We begin with a 64-residue minibinder set against the enzyme nicotinamidase. The binder's third strand pairs with a target strand, backbone to backbone, while its helix lies across a largely hydrophobic patch next door. Every structure and every binding effect here is computed, and none has been measured.

The target sequence is: MKNALIVVDVQRDFCKGGALEVPEGDKVVEPLNKYIEVFEATKNIIVFTRDWHPSDHISFKERGGPWPPHCIKNTLGAEFHPKLNFPSIAIVVSKANERDKEAYSGFENTGLQELLKELKIEKVFVGGLATDYCVKNTVLDALKLNFKTYLLVDAIRGVNVNPKDSEFAIDEMKKKGAIPTVFEEIRKLLG

The starting binder is: MKFVAIIENPKDGSTIELRLNEEDGSLTIVYDPNEDGTAKPKDIKAMVKLYKIMKEVIEERRKR

On the strand, binder residues Leu27, Ile29 and Tyr31 hydrogen-bond to the target's Ser88, Ala90, Val92 and Ser94. On the helix, Ile44, Met47, Val48 and Tyr51 cover a surface that includes the target's Ile89, Ile91, Leu115 and Leu119. Swaps are always in the binder, and each design is built on the running best.

Our first design changes Pro33 to Leu, in the loop after the pairing strand, where the proline grazes the target's Ser94, Asn97 and Asn109. Compared with the start, it shows a large loss of predicted affinity. The binder has no reliable placement now, perhaps because proline's rigid ring holds the loop in shape.

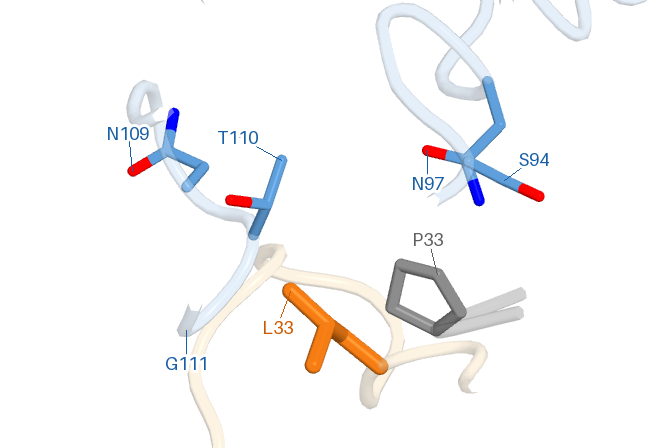
Pro33 to Leu near target Ser94, Asn97 and Asn109, with the old side chain gray, the new one orange and target residues blue. These views use one predicted model apiece and draw its polar contacts as dashes; the text goes by what most predictions agree on, which may be fewer bonds.

In the same loop we take Asp36, which brushes the target's Glu98, to His. All told, this variant is predicted to bind no differently. The histidine finds no lasting partner, so this position seems to contribute little. We stay with the start.

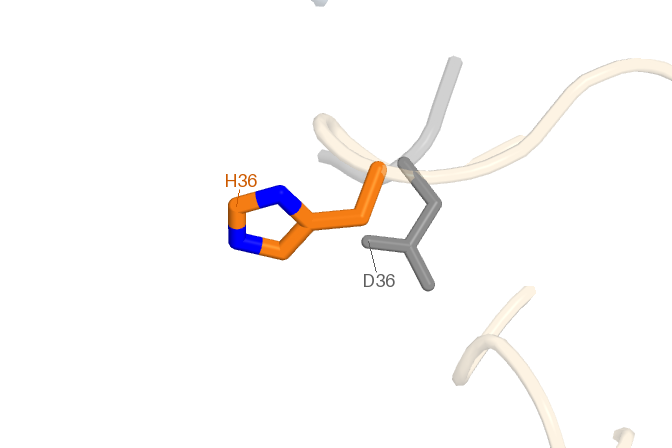
Asp36 to His, with no target residue near enough to draw.

Next come Gly25 to Thr, Pro33 to Asn and Asp36 to Asn. Gly25 skims the target's Ser88, and the other two make the light contacts we just saw. With these in place, the binder is modelled to hold more loosely. Asn33 gains a backbone hydrogen bond to the target's Asn97, but the binder's Asn34 loses its own. Removing the proline may again be costly, though we cannot separate the swaps.

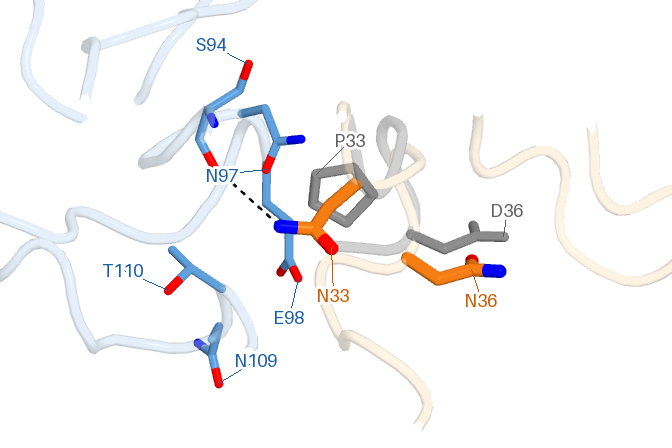
Pro33 to Asn and Asp36 to Asn, near target Ser94, Asn97 and Glu98.

Now consider Glu35 to Ile, where the glutamate forms a salt bridge with the target's Lys73. Introducing it leaves predicted affinity about unchanged. Isoleucine only grazes the target's Asn97 and Glu98, so the bridge was probably worth little, as is common for charges exposed to water. The start remains the running best.

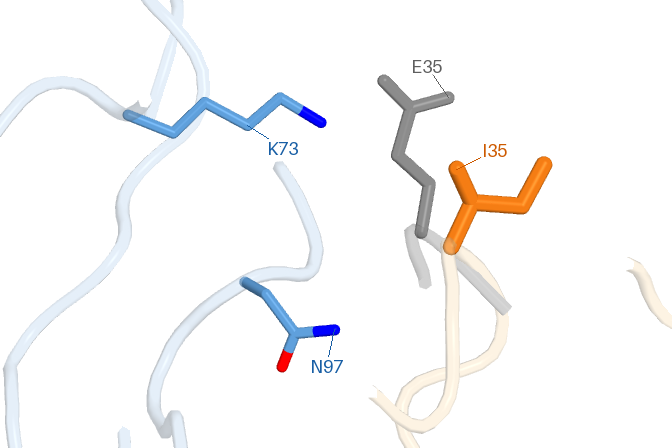
Glu35 to Ile, with target Lys73 and Asn97.

On the strand we swap Leu27 to Phe, at a residue whose backbone pairs with the target's Ser88 and Ala90. Against the running best, this binder shows a gain in predicted affinity. The pairing persists, while the binder's Ile29 now reaches target Ile89 and its Arg62 forms a salt bridge with target Glu40, though two helix contacts drop away. The larger ring may act indirectly, adjusting how strand and helix sit. We carry Phe27 forward.

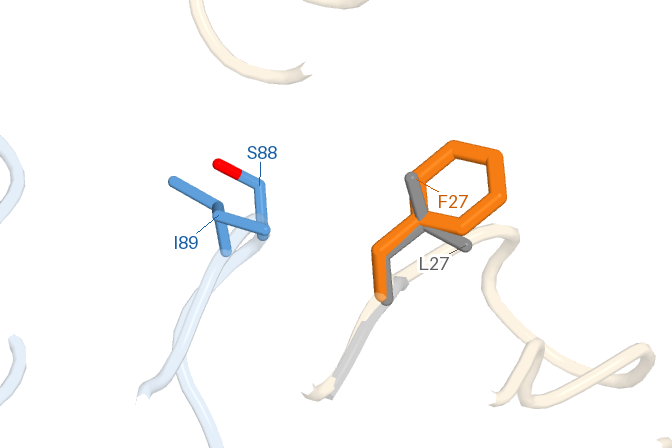
Leu27 to Phe, beside target Ser88 and Ile89.

In the helix we change Met47, currently resting against the target's Leu115, to Ile. Overall, the variant is predicted to bind more strongly. Ile47 meets the target's Ile91, and the binder's Thr28 picks up target Phe86. A branched, less flexible side chain plausibly settles into this hydrophobic patch more readily. Ile47 joins the running best.

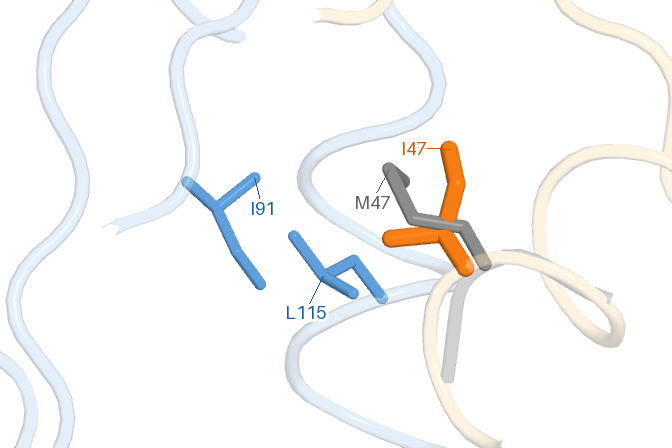
Met47 to Ile, with target Ile91 and Leu115.

The next design combines Ala39 to Gly, Ile44 to Leu and Val48 to Ile. Ala39 has a backbone hydrogen bond to the target's Asn109 and touches Thr110; Ile44 lies against Gly111, Glu114 and Leu115, and Val48 against Glu118 and Leu119. Once these are made, the binder is expected to hold far more loosely. Gly39 loses the hydrogen bond, Leu44 shifts to Leu115 and Glu118, and Ile48 keeps only Leu119. Glycine may loosen the helix, or the reshaped side chains may fit poorly. We set the design aside.

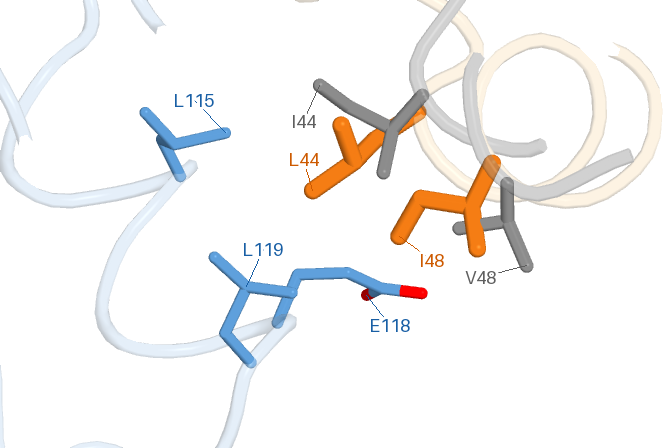
Ile44 to Leu and Val48 to Ile near target Leu115, Glu118 and Leu119, with the old binder laid onto the new pose.

Then we try Gly37 to Met, Met54 to Ala and Ile58 to Val. Gly37 brushes the target's Asn97, Glu98 and Asn109, Met54 leans on Ile89, and Ile58 on Ser88 and Ile89. Introducing the trio raises predicted affinity. Met37 settles against Asn109, the smaller Ala54 and Val58 keep their partners, and the binder's Pro33 and Lys40 gain target Thr110. The helix may seat better with more bulk at one end and less at the other, but no single swap can claim the credit. All three go forward.

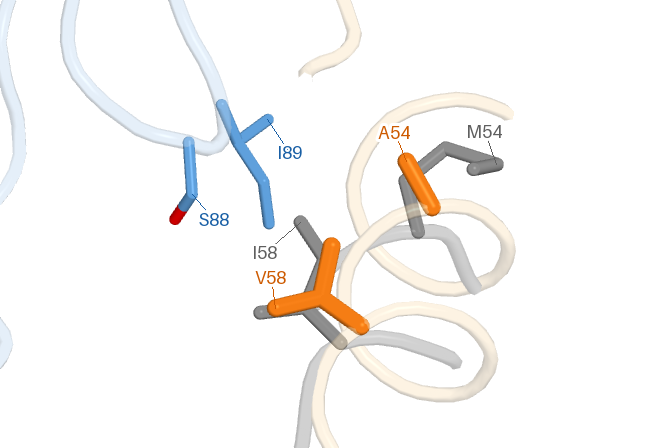
Ile58 to Val and Met54 to Ala, with target Ser88 and Ile89.

Back on the strand, we change Val30, which lies against the target's Val92, to Ala. Relative to the running best, this design shows a large loss of predicted affinity, and its placement becomes uncertain. Alanine covers less hydrophobic surface and is a poorer strand former, and either could undermine the pairing.

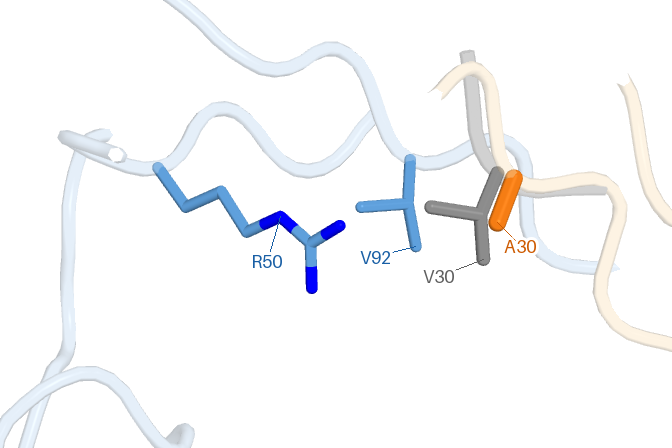
Val30 to Ala, near target Arg50 and Val92.

We also take Val58 to Ala, where the valine touches the target's Ser88 and Ile89. All told, this variant is predicted to bind far more weakly. Ala58 hardly reaches Ile89. Both isoleucine and valine make the contact, so a lone methyl group is probably too short. Val58 stays.

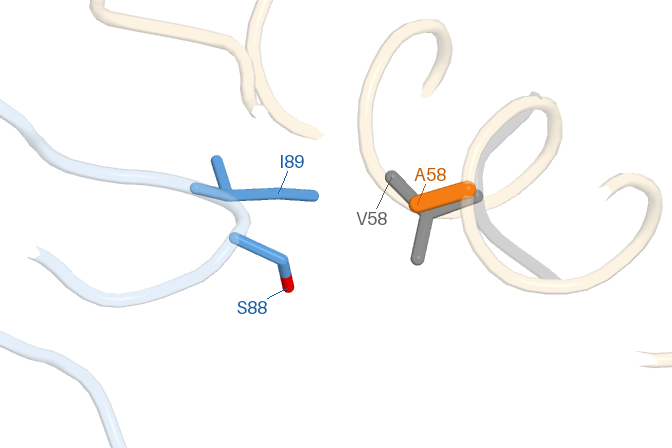
Val58 to Ala, beside target Ser88 and Ile89.

Next are Tyr31 to Leu, Lys40 to Ser and Ala54 to Met. Tyr31 pairs with the target's Val92 and Ser94, Lys40 lies along Thr110 and Gly111, and Ala54 touches Ile89. So changed, the binder is modelled to hold much more loosely. Leu31 keeps the pairing and meets Val93 and Gly111, but gives up an extra hydrogen bond to Ser94, and neither Ser40 nor Met54 holds a steady contact. Any of these could contribute, and none is kept.

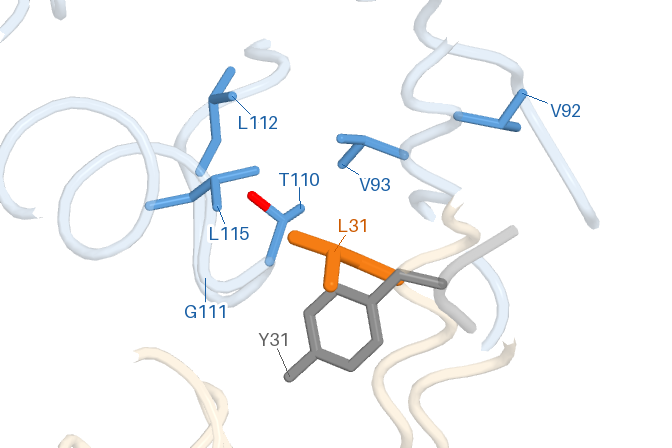
Tyr31 to Leu, among target Val92, Val93, Thr110 and Gly111.

We return to Val30, the partner of target Val92, and swap it to Ile. This leaves predicted affinity essentially where it was. Ile30 keeps that contact, which fits a need for a branched hydrophobic side chain, with no apparent reward for extra size. The running best keeps its valine.

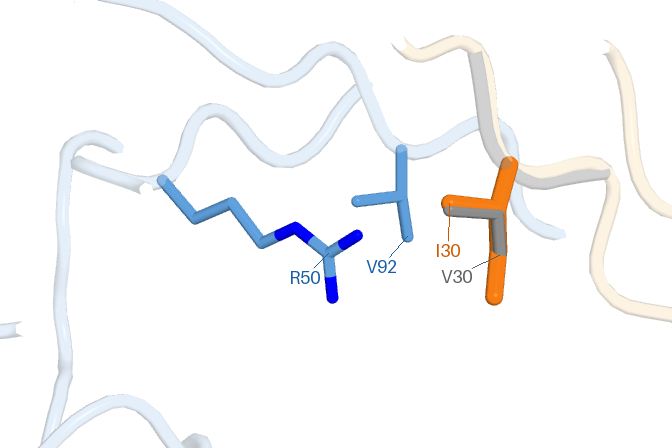
Val30 to Ile, near target Arg50 and Val92.

Now Val30 to Ile comes with Glu8 to Lys and Glu35 to Ser. Glu8 has no regular target partner, while Glu35 by now touches the target's Lys101 and hydrogen-bonds through the backbone to the like-charged Glu98. Compared with the running best, we see a loss of predicted affinity. Ser35 adds hydrogen bonds to both residues, Lys8 touches nothing, and Ile30 behaves as it did alone, so the contacts offer no clear explanation. We leave this design behind.

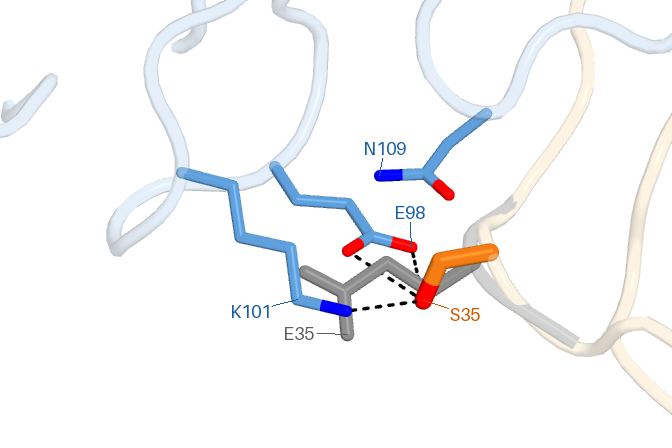
Glu35 to Ser, with target Glu98, Lys101 and Asn109.

In mid-helix we change Tyr51, which spans the target's Ile45, Ile89 and Ile91, to Met. The variant is predicted to bind far more weakly, and no dependable arrangement emerges. A slender, flexible chain probably cannot replace a broad ring across this hydrophobic cluster.

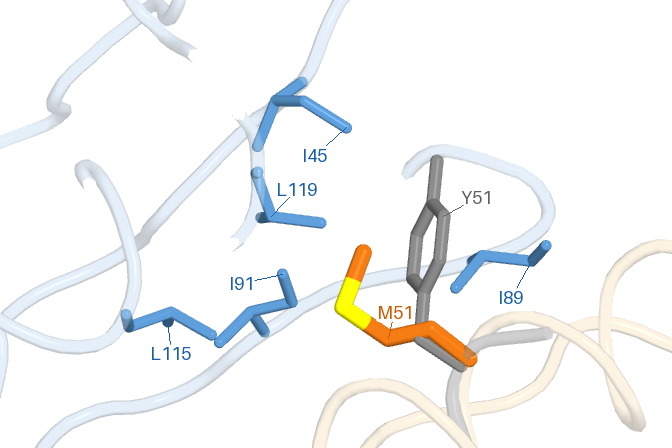
Tyr51 to Met, facing target Ile45, Ile89 and Ile91.

Then comes Tyr31 to Glu, by itself, at the residue paired with target Val92 and Ser94. With this swap, the binder is expected to hold far more loosely. Glu31 keeps a hydrogen bond to Ser94 but pairs only with Val92, and the binder's Pro33 and Lys40 lose target Thr110. Since the leucine design also fared badly, the aromatic ring may support this corner of the interface, and a charge here may add to the cost.

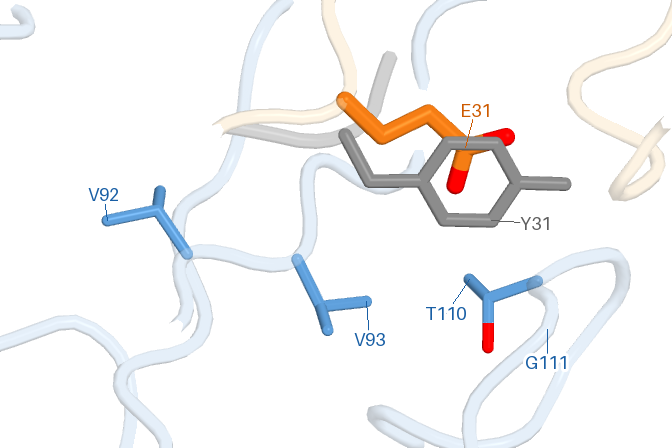
Tyr31 to Glu, near target Val92, Val93, Thr110 and Gly111.

We swap Ile44 to Val, where the isoleucine touches the target's Gly111, Glu114, Leu115 and Glu118. Introducing it leaves predicted affinity about the same. Val44 lets go of Gly111 alone, so the remaining contacts appear sufficient. The running best is unchanged.

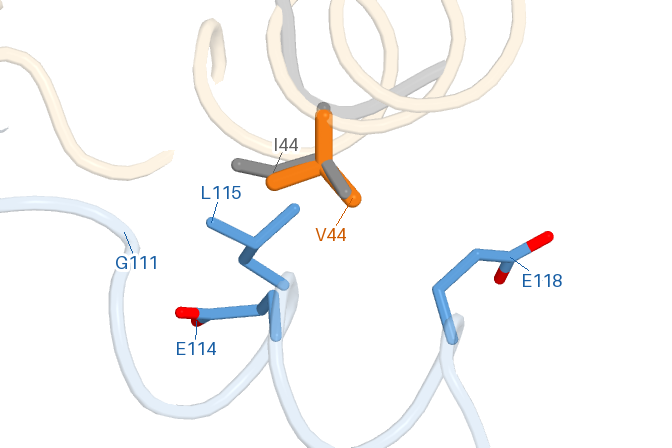
Ile44 to Val, with target Gly111, Glu114, Leu115 and Glu118.

We then combine Gly25 to Lys, Lys40 to Val and Glu56 to Ala. Of the old residues, only Lys40 steadily touches the target, at Thr110 and Gly111. Against the running best, predicted affinity shows no real change. Val40 meets Gly111 and Glu114, and the other two stay out of contact, suggesting that position 40 can do without its charge. These swaps are not retained.

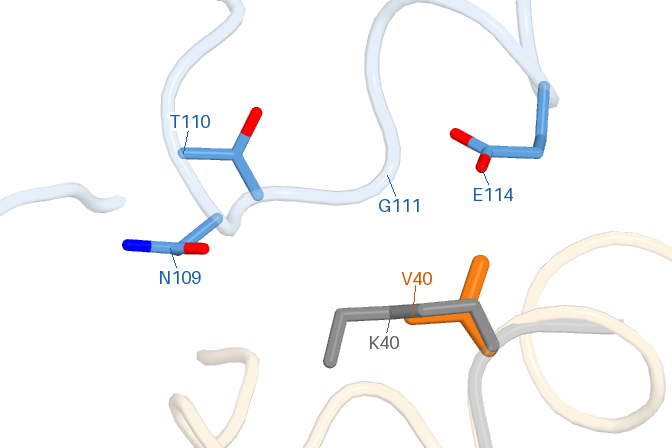
Lys40 to Val, near target Thr110, Gly111 and Glu114.

The best design overall therefore carries Phe27, Met37, Ile47, Ala54 and Val58. It is predicted to bind far better than the start, with a confidently modelled interface.

Its sequence is: MKFVAIIENPKDGSTIELRLNEEDGSFTIVYDPNEDMTAKPKDIKAIVKLYKIAKEVVEERRKR

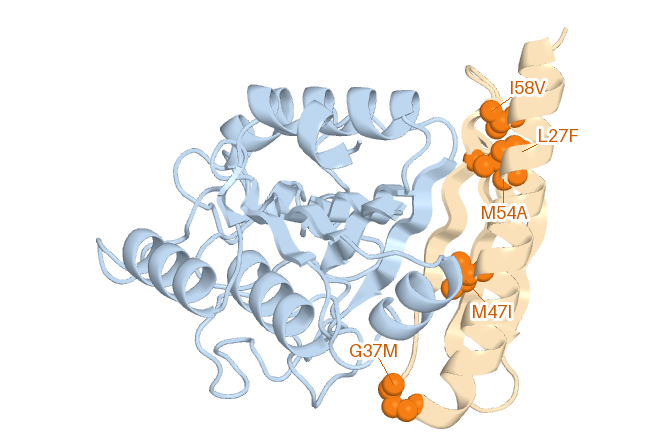
The final complex, target pale blue and binder pale orange, with side chains that differ from the start as orange spheres.

So what does this target want? The predictions favor a strand whose residues 27, 29 and 31 pair with the target from Ser88 to Ser94, with aromatic side chains at 27 and 31, valine or isoleucine at 30 against target Val92, and proline at 33 in the loop beyond.

On the helix, they favor Tyr51 over the target's Ile45, Ile89 and Ile91, and branched hydrophobic residues along the same face: isoleucine or valine at 44 and isoleucine at 47 near target Leu115, and valine at 58 against target Ser88 and Ile89. Met37 and Ala54 are supported only as a set with Val58, and Ala39 and Val48 are best left alone, though neither was tested singly.

The predictions argue against alanine at 30 or 58, and against giving up Pro33 or either interface tyrosine. Individual charges at 35, 36 and 40 seem to matter much less than strand pairing and a close hydrophobic fit.